# Pairing a minibinder with the strands of a TatD hydrolase

A tryptophan at the end of a β-strand was the landmark of this site on a bacterial TatD family hydrolase. All structures here were modeled, and every verdict on binding was a prediction drawn from those models, not a measurement.

Target sequence: MERVLELADEYEQLYATIGWHPTEAGTYTDEVEAYLLEKLKHPKVVALGEIGLDYHWMTAPKEVQELVFRRQIQLSKDLNLPFVVHTRDALEDTYEIIK

Starting minibinder, 88 residues: QFFEVRDPDGSRTIYFAPAPGFPPVVPIDLRPPGDDDDGAAAHIAVLPVSSRRARREARRILRRIRASLSPGNRIARARADLLLRRLQ

Predicted starting complex, target first:
Amino acid sequence: MERVLELADEYEQLYATIGWHPTEAGTYTDEVEAYLLEKLKHPKVVALGEIGLDYHWMTAPKEVQELVFRRQIQLSKDLNLPFVVHTRDALEDTYEIIK
Amino acid sequence: QFFEVRDPDGSRTIYFAPAPGFPPVVPIDLRPPGDDDDGAAAHIAVLPVSSRRARREARRILRRIRASLSPGNRIARARADLLLRRLQ
């Protein structure tokens, strides 16, 4: 995280995205969400990403991934930021959630 | 707004913006493969630019980033190549 933000601050042409990847959904807590809200306010952070669903690795159950995905979509709405979705073997569920 | 990229591993990356006027983003993960266990992921992004000078500078920086990526980081290398083509 720090190296990316350092580069984005150093170079006018570089920006950052920050998100909680679906392969890490099982570790998403309210404390993580508060941390993300803080970091997403950085002026060089231009999108919430990557977020979404990964049914290939399935390191967390589908229901947990879907919950975390919906929580981060809500962050995007609250902050008026775009989001970048990672989807693997989950395209139908992904589109159902982002519609 | 909707924009999709297919990655070499079969996954897809989809950009969604809440309104027109947001530039599309293609994130580049600088981390070596297998080194991703710190929770929140941060990725480098290069936004579309209209200025010829700014595009040239963005390409120069992006080539340096691309050269620094691990050979096994196929997704980031492919995304960097895509962005370099778009910045011409």

The binder's third strand paired with target Tyr15, Thr17 and Gly19, beside that tryptophan, Trp20. Its second strand paired with target Phe83, Val85 and Thr87, and its first helix rested on a target loop at Tyr11, Gln13 and Leu14. Every substitution was made in the binder, and each mutant was built on and compared with the template, the best design up to that point.

## The paired strands

The mutant F16P/H43V/A45V was computed to be unfavorable. The substituted positions lost their backbone hydrogen bonds to target Phe83, Thr17 and Tyr15, respectively. Binder Pro16 lay against target Pro82 instead, and binder Val43 against target Val4. Proline has no amide hydrogen to offer a neighboring strand, which made it a plausible cause, although its effect was not isolated.

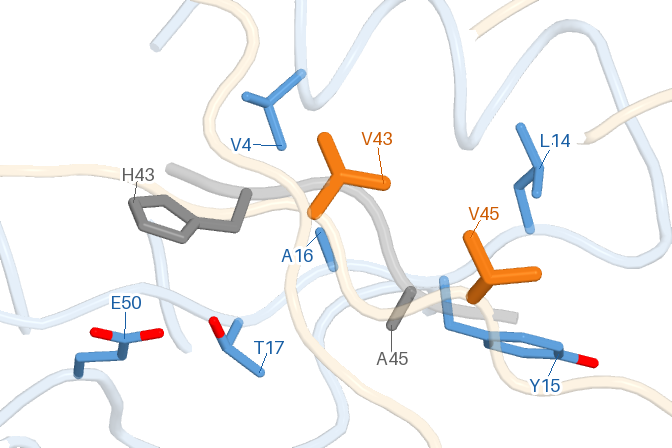
H43V and A45V near target Val4, Tyr15 and Thr17, with old side chains in gray, new ones in orange and target residues in blue. The close-ups each come from a single predicted structure, whose polar contacts are dashed; the discussion ignores those that don't recur across predictions.

The calculation disfavored V25Q/A42K/A45V. Binder Ala42 had nestled against target Met1 and Val4, whereas lysine lay against target His21 and bonded through its backbone to target Gly19. Binder Val45 again lost the pairing with target Tyr15, and binder Gln25 found no lasting partner. The strand may have shifted to accommodate its larger side chains.

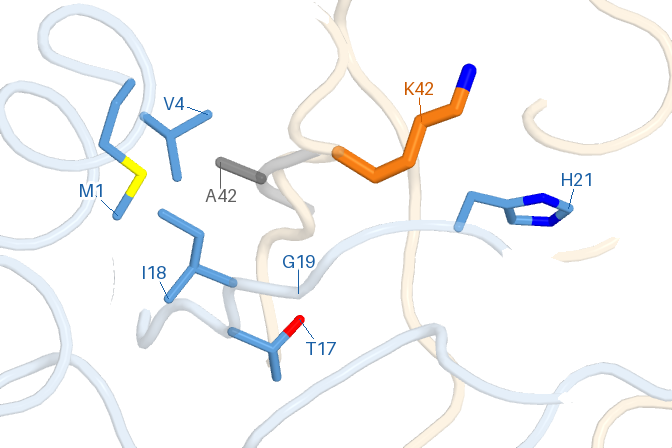
A42K with target Met1, Val4, Gly19 and His21.

D38G/H43D/L83A was computed to be favorable and became the template. Binder Asp43 kept the backbone bond to target Thr17, though it brought a negative charge near target Glu50. Binder Gly38 grazed target Trp20, where aspartate had made no steady contact, and binder position 83 remained off the interface. These contacts did not explain the gain.

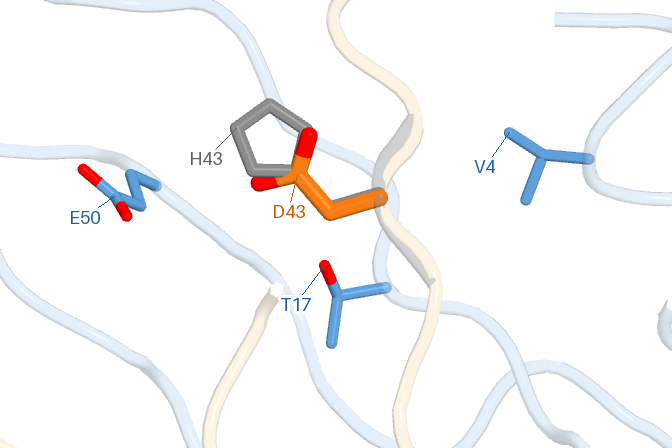
H43D with target Val4, Thr17 and Glu50.

F2I/A40I/A41S was favored by the calculation and carried forward. Where binder Ala40 had touched only target Trp20, isoleucine also reached target Met1 and Tyr35. Binder Ser41 kept the pairing with target Gly19 and added packing on target Glu50 and a hydrogen bond to its backbone. Binder Ile2 gave up a faint contact with target Tyr95. Fuller hydrophobic packing and the new polar bond probably helped, but their shares could not be separated.

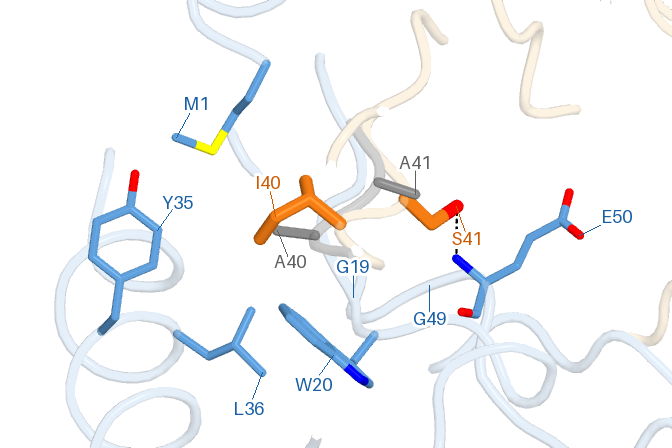
A40I and A41S among target Met1, Gly19, Trp20, Tyr35 and Glu50.

## The strands and their flanking loops

V46E, on its own, was computed to be strongly unfavorable. Binder Val46 had only brushed target Gln13 and Leu14, and glutamate brushed just the former. Meanwhile, binder Ile61 lost its packing on target Gln13, as did binder Ile65 on target Leu14. A charge beside this nonpolar patch may have unsettled the helix.

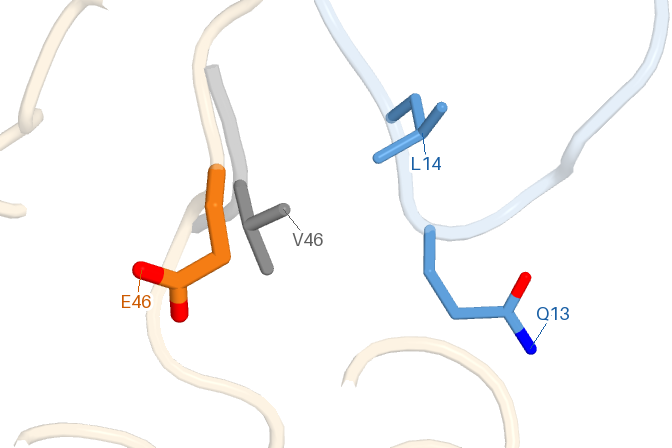
V46E beside target Gln13 and Leu14.

The calculation disfavored R12S/D37M/A45I. Binder Ser12 retained the backbone bond to target Thr87 but lacked arginine's reach to target Leu91, and binder Met37 lost a glancing contact with target Met1. Binder Ile45 stayed paired and added packing on target Tyr15 and Thr17, yet nearby binder Leu47 came away from target Val46. Local gains apparently did not cover the losses.

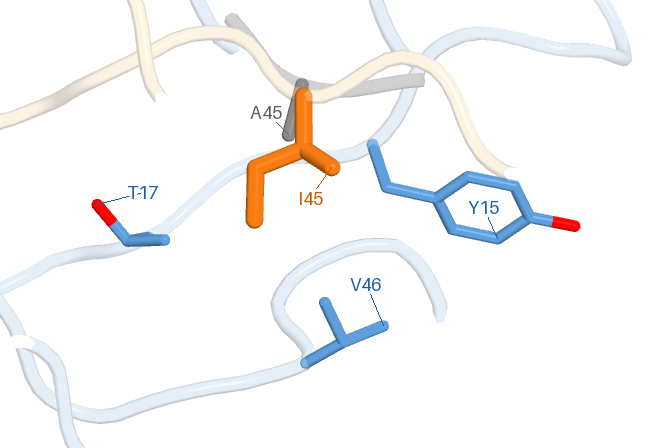
A45I with target Tyr15, Thr17 and Val46.

S11D/F16Y/A45R was heavily disfavored by the calculation. In the template, binder Ser11 had rested on target Arg88, while binder Phe16 and Ala45 had paired with target Phe83 and Tyr15. The mutant could not be placed reliably on the target, so there were no new contacts to interpret.

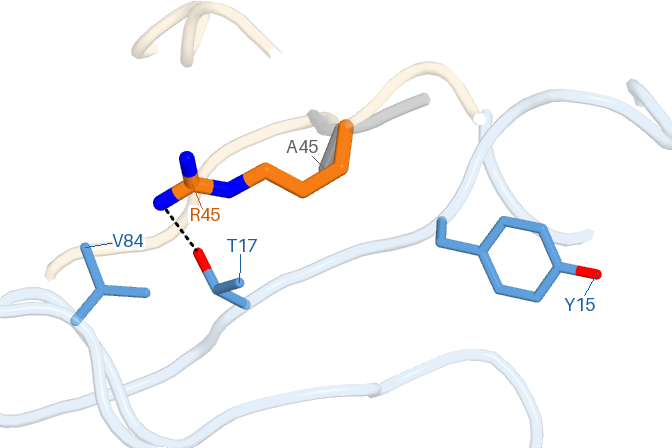
A45R with target Tyr15, Thr17 and Val84.

P18N was computed to be about neutral, and the template stayed. Binder Pro18 had packed against target Leu81 and Pro82, whereas asparagine hydrogen-bonded to target Ser76 and the backbone of target Leu81. Polar bonds seemed to replace nonpolar packing at roughly equal value, perhaps because polar groups must shed water first.

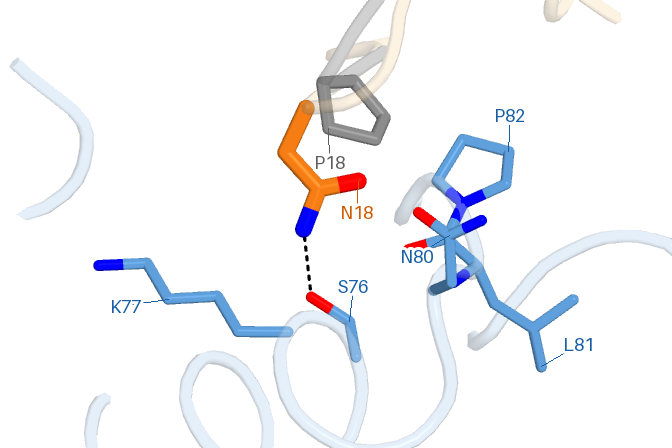
P18N near target Ser76, Leu81 and Pro82.

The calculation neither favored nor disfavored L47R, which was not kept. Like leucine, the binder's arginine lay against target Tyr15 and Val46. Its hydrocarbon stem could presumably supply similar packing while the charged tip stayed in water.

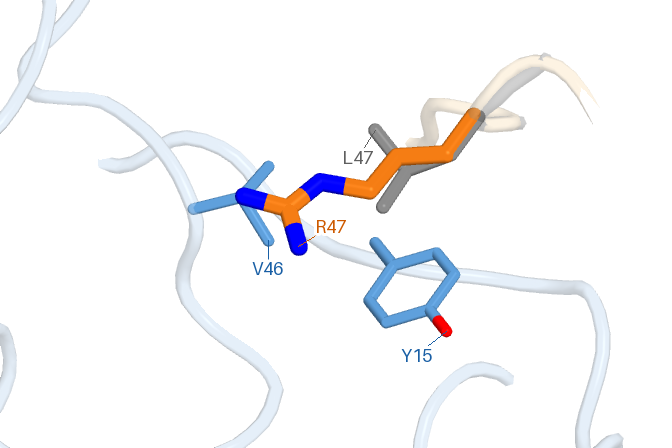
L47R with target Tyr15 and Val46.

F16Y left the computed outcome essentially unchanged, and phenylalanine remained. Either binder residue paired with the backbone of target Phe83 and packed against it. This tolerance suggested that the earlier S11D/F16Y/A45R result arose from the other substitutions or from the combination.

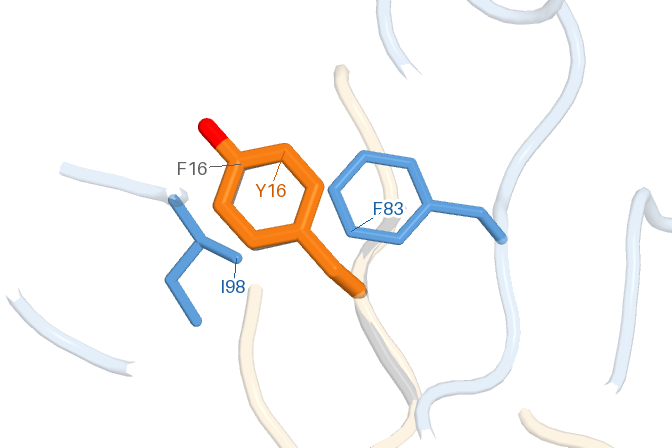
F16Y beside target Phe83 and Ile98.

E4R/R12Y/I14Y was computed to be unfavorable. Strand pairing with target Val85 and Thr87 survived, but target Tyr95 lost both its hydrogen bond from binder Glu4 and its packing with binder Ile14. Binder Tyr14 lay instead on target Thr87 and Leu91, and binder position 12 no longer reached that leucine. Intact backbone bonds seemed insufficient once the side chains above them were rearranged.

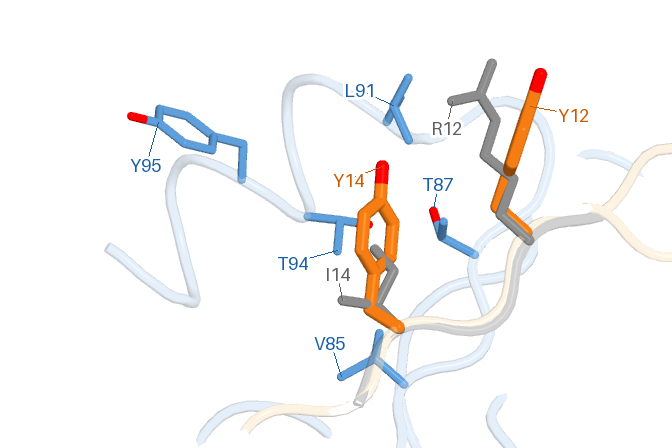
I14Y and R12Y with target Val85, Thr87, Leu91 and Tyr95.

## The binder's first helix and the strand faces

The calculation favored E57R, and this mutant became the template. Both glutamate and arginine packed against target Gln13, so the contacts alone gave no explanation. Because target Glu12 lay in the same loop, a reasonable inference was that a positive charge on the binder's helix suited the local electrostatics better.

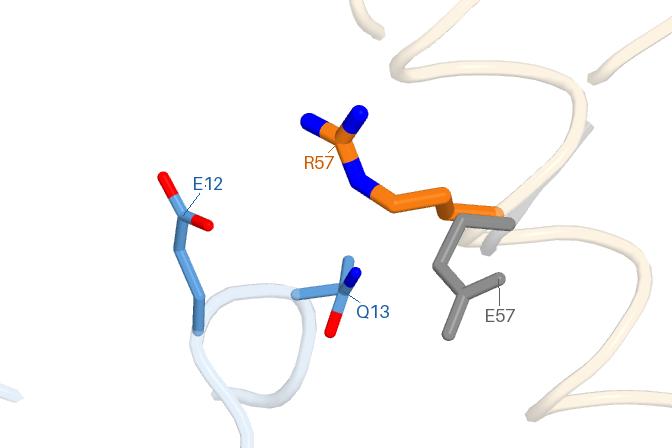
E57R near target Glu12 and Gln13.

E4N/I40V/A58G was computed to be markedly unfavorable. The shorter binder Val40 still met target Met1 and Trp20 but fell short of target Tyr35. Binder Gly58 kept only a trace of alanine's contact with target Gln13, while binder Asn4 gained a hydrogen bond to target Tyr95. Thinner packing and glycine's tendency to loosen helices could both have contributed.

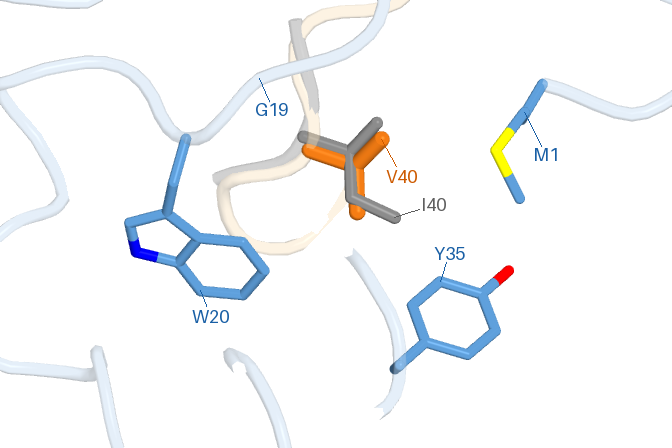
I40V with target Met1, Trp20 and Tyr35.

Y15L/F22N/R57E was disfavored by the calculation. Binder Tyr15 and Phe22 had both covered target Pro82, but the leucine moved to target Val84 and the asparagine made no stable contact. Binder Pro18 also left target Leu81 and Pro82, and binder Phe16 lost its backbone bond to target Phe83. The rings may have secured this end of the strand, though the mutant also reversed the favorable E57R.

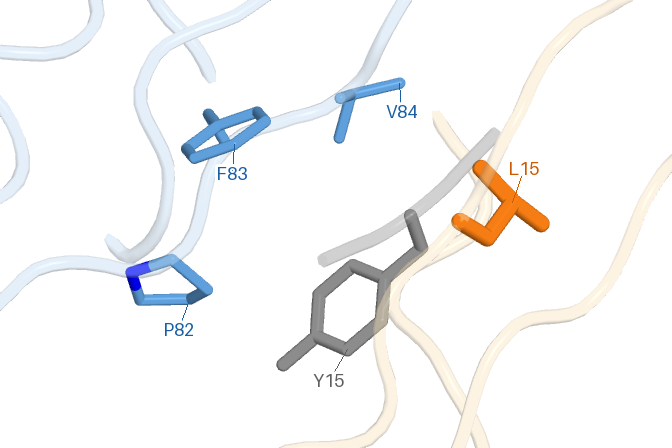
Y15L with target Pro82, Phe83 and Val84.

The calculation strongly disfavored Y15A/F16I/R79I. Binder Tyr15 had contacted target Pro82, binder Phe16 had fitted against target Phe83, Val85 and Ile98, and binder Arg79 had formed a salt bridge with target Glu50. With the rings and the charge removed together, no dependable model of the complex emerged, and no single loss could be blamed.

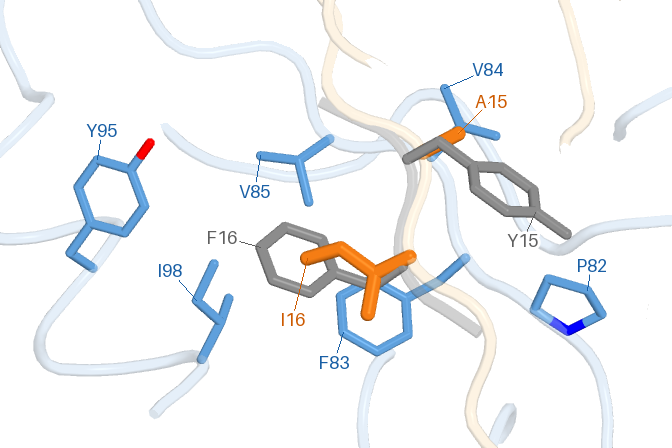
F16I and Y15A with target Pro82, Phe83, Val85 and Ile98.

Y15R/D37G/I61T was computed to be unfavorable. Binder Arg15 abandoned target Pro82 and merely skimmed target Phe83 and Val84. Binder Gly37 lacked the hydrogen bond that aspartate had made to the backbone of target Met1. On the helix, binder Thr61 held target Tyr11 and Leu14 but released target Gln13. These scattered losses may have added up.

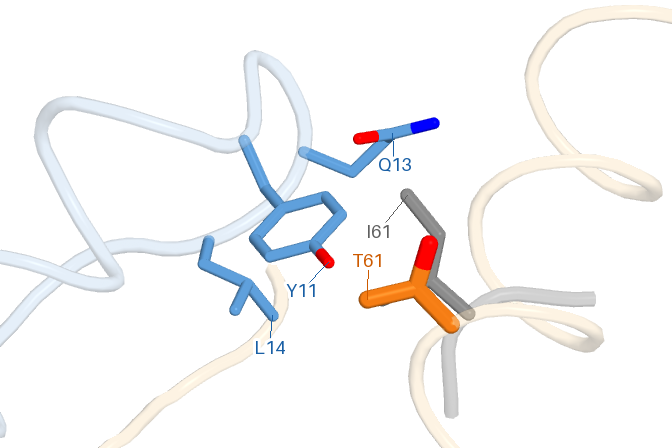
I61T beside target Tyr11, Gln13 and Leu14.

E4Q/I40F/A58V was sharply disfavored by the calculation. Binder Phe40 kept isoleucine's partners and extended to target Val32 and Leu36, while binder Gln4 and Val58 made much the same contacts as their predecessors. Elsewhere, binder Ile14, Leu47 and Ile65 parted from target Tyr95, Val46 and Leu14, respectively. Extra bulk at binder position 40 or 58 may have tilted the binder away from those surfaces.

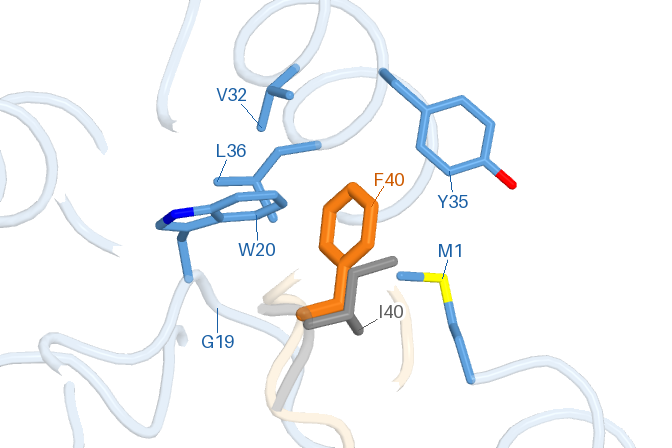
I40F among target Met1, Trp20, Val32, Tyr35 and Leu36.

## The interface as a whole

The best design was the E57R mutant, which carried F2I/D38G/A40I/A41S/H43D/E57R/L83A relative to the start. It was computed to be far more favorable than the starting binder, and its interface was predicted with confidence.

Final sequence: QIFEVRDPDGSRTIYFAPAPGFPPVVPIDLRPPGDDDGGISADIAVLPVSSRRARRRARRILRRIRASLSPGNRIARARADLALRRLQ

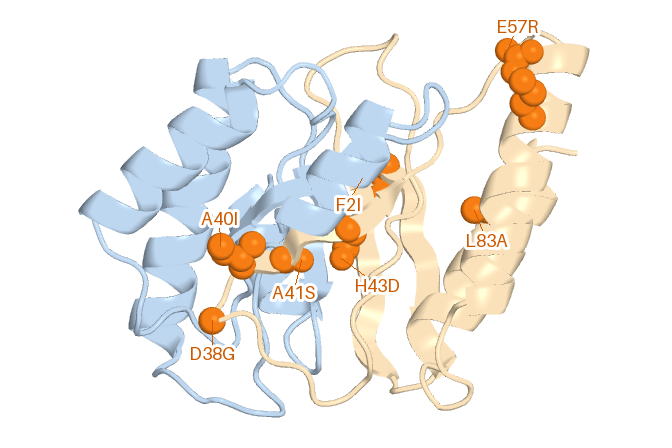
The whole final complex, with the target in pale blue, the binder in pale orange and side chains that differ from the start as orange spheres.

The predictions favored a binder that kept both strands paired, through binder positions 12, 14 and 16 on one and 41, 43 and 45 on the other. Beside target Trp20, the preferred binder combination was a medium-sized hydrophobic Ile40, a small hydrogen-bonding Ser41 and compact Ala42, with Ala45 farther along. Around target Pro82 and Phe83, it was aromatic rings at binder positions 15, 16 and 22, with phenylalanine or tyrosine serving at 16. Binder Arg12 and Ile14 supplied the reach to target Leu91 and Tyr95.

On the helices, the predictions favored nonpolar binder Ala58, Ile61 and Ile65 against the target loop, positive binder Arg57 near target Glu12, and binder Arg79 opposite target Glu50. Binder positions 18 and 47 tolerated the polar replacements tried.

The clearest thing to avoid was glutamate at binder position 46. Other cautions came only from combined substitutions: proline within a paired strand, loss of the aromatic rings, larger residues at binder positions 42 and 45, and side chains smaller or larger than binder Ile40 and Ala58.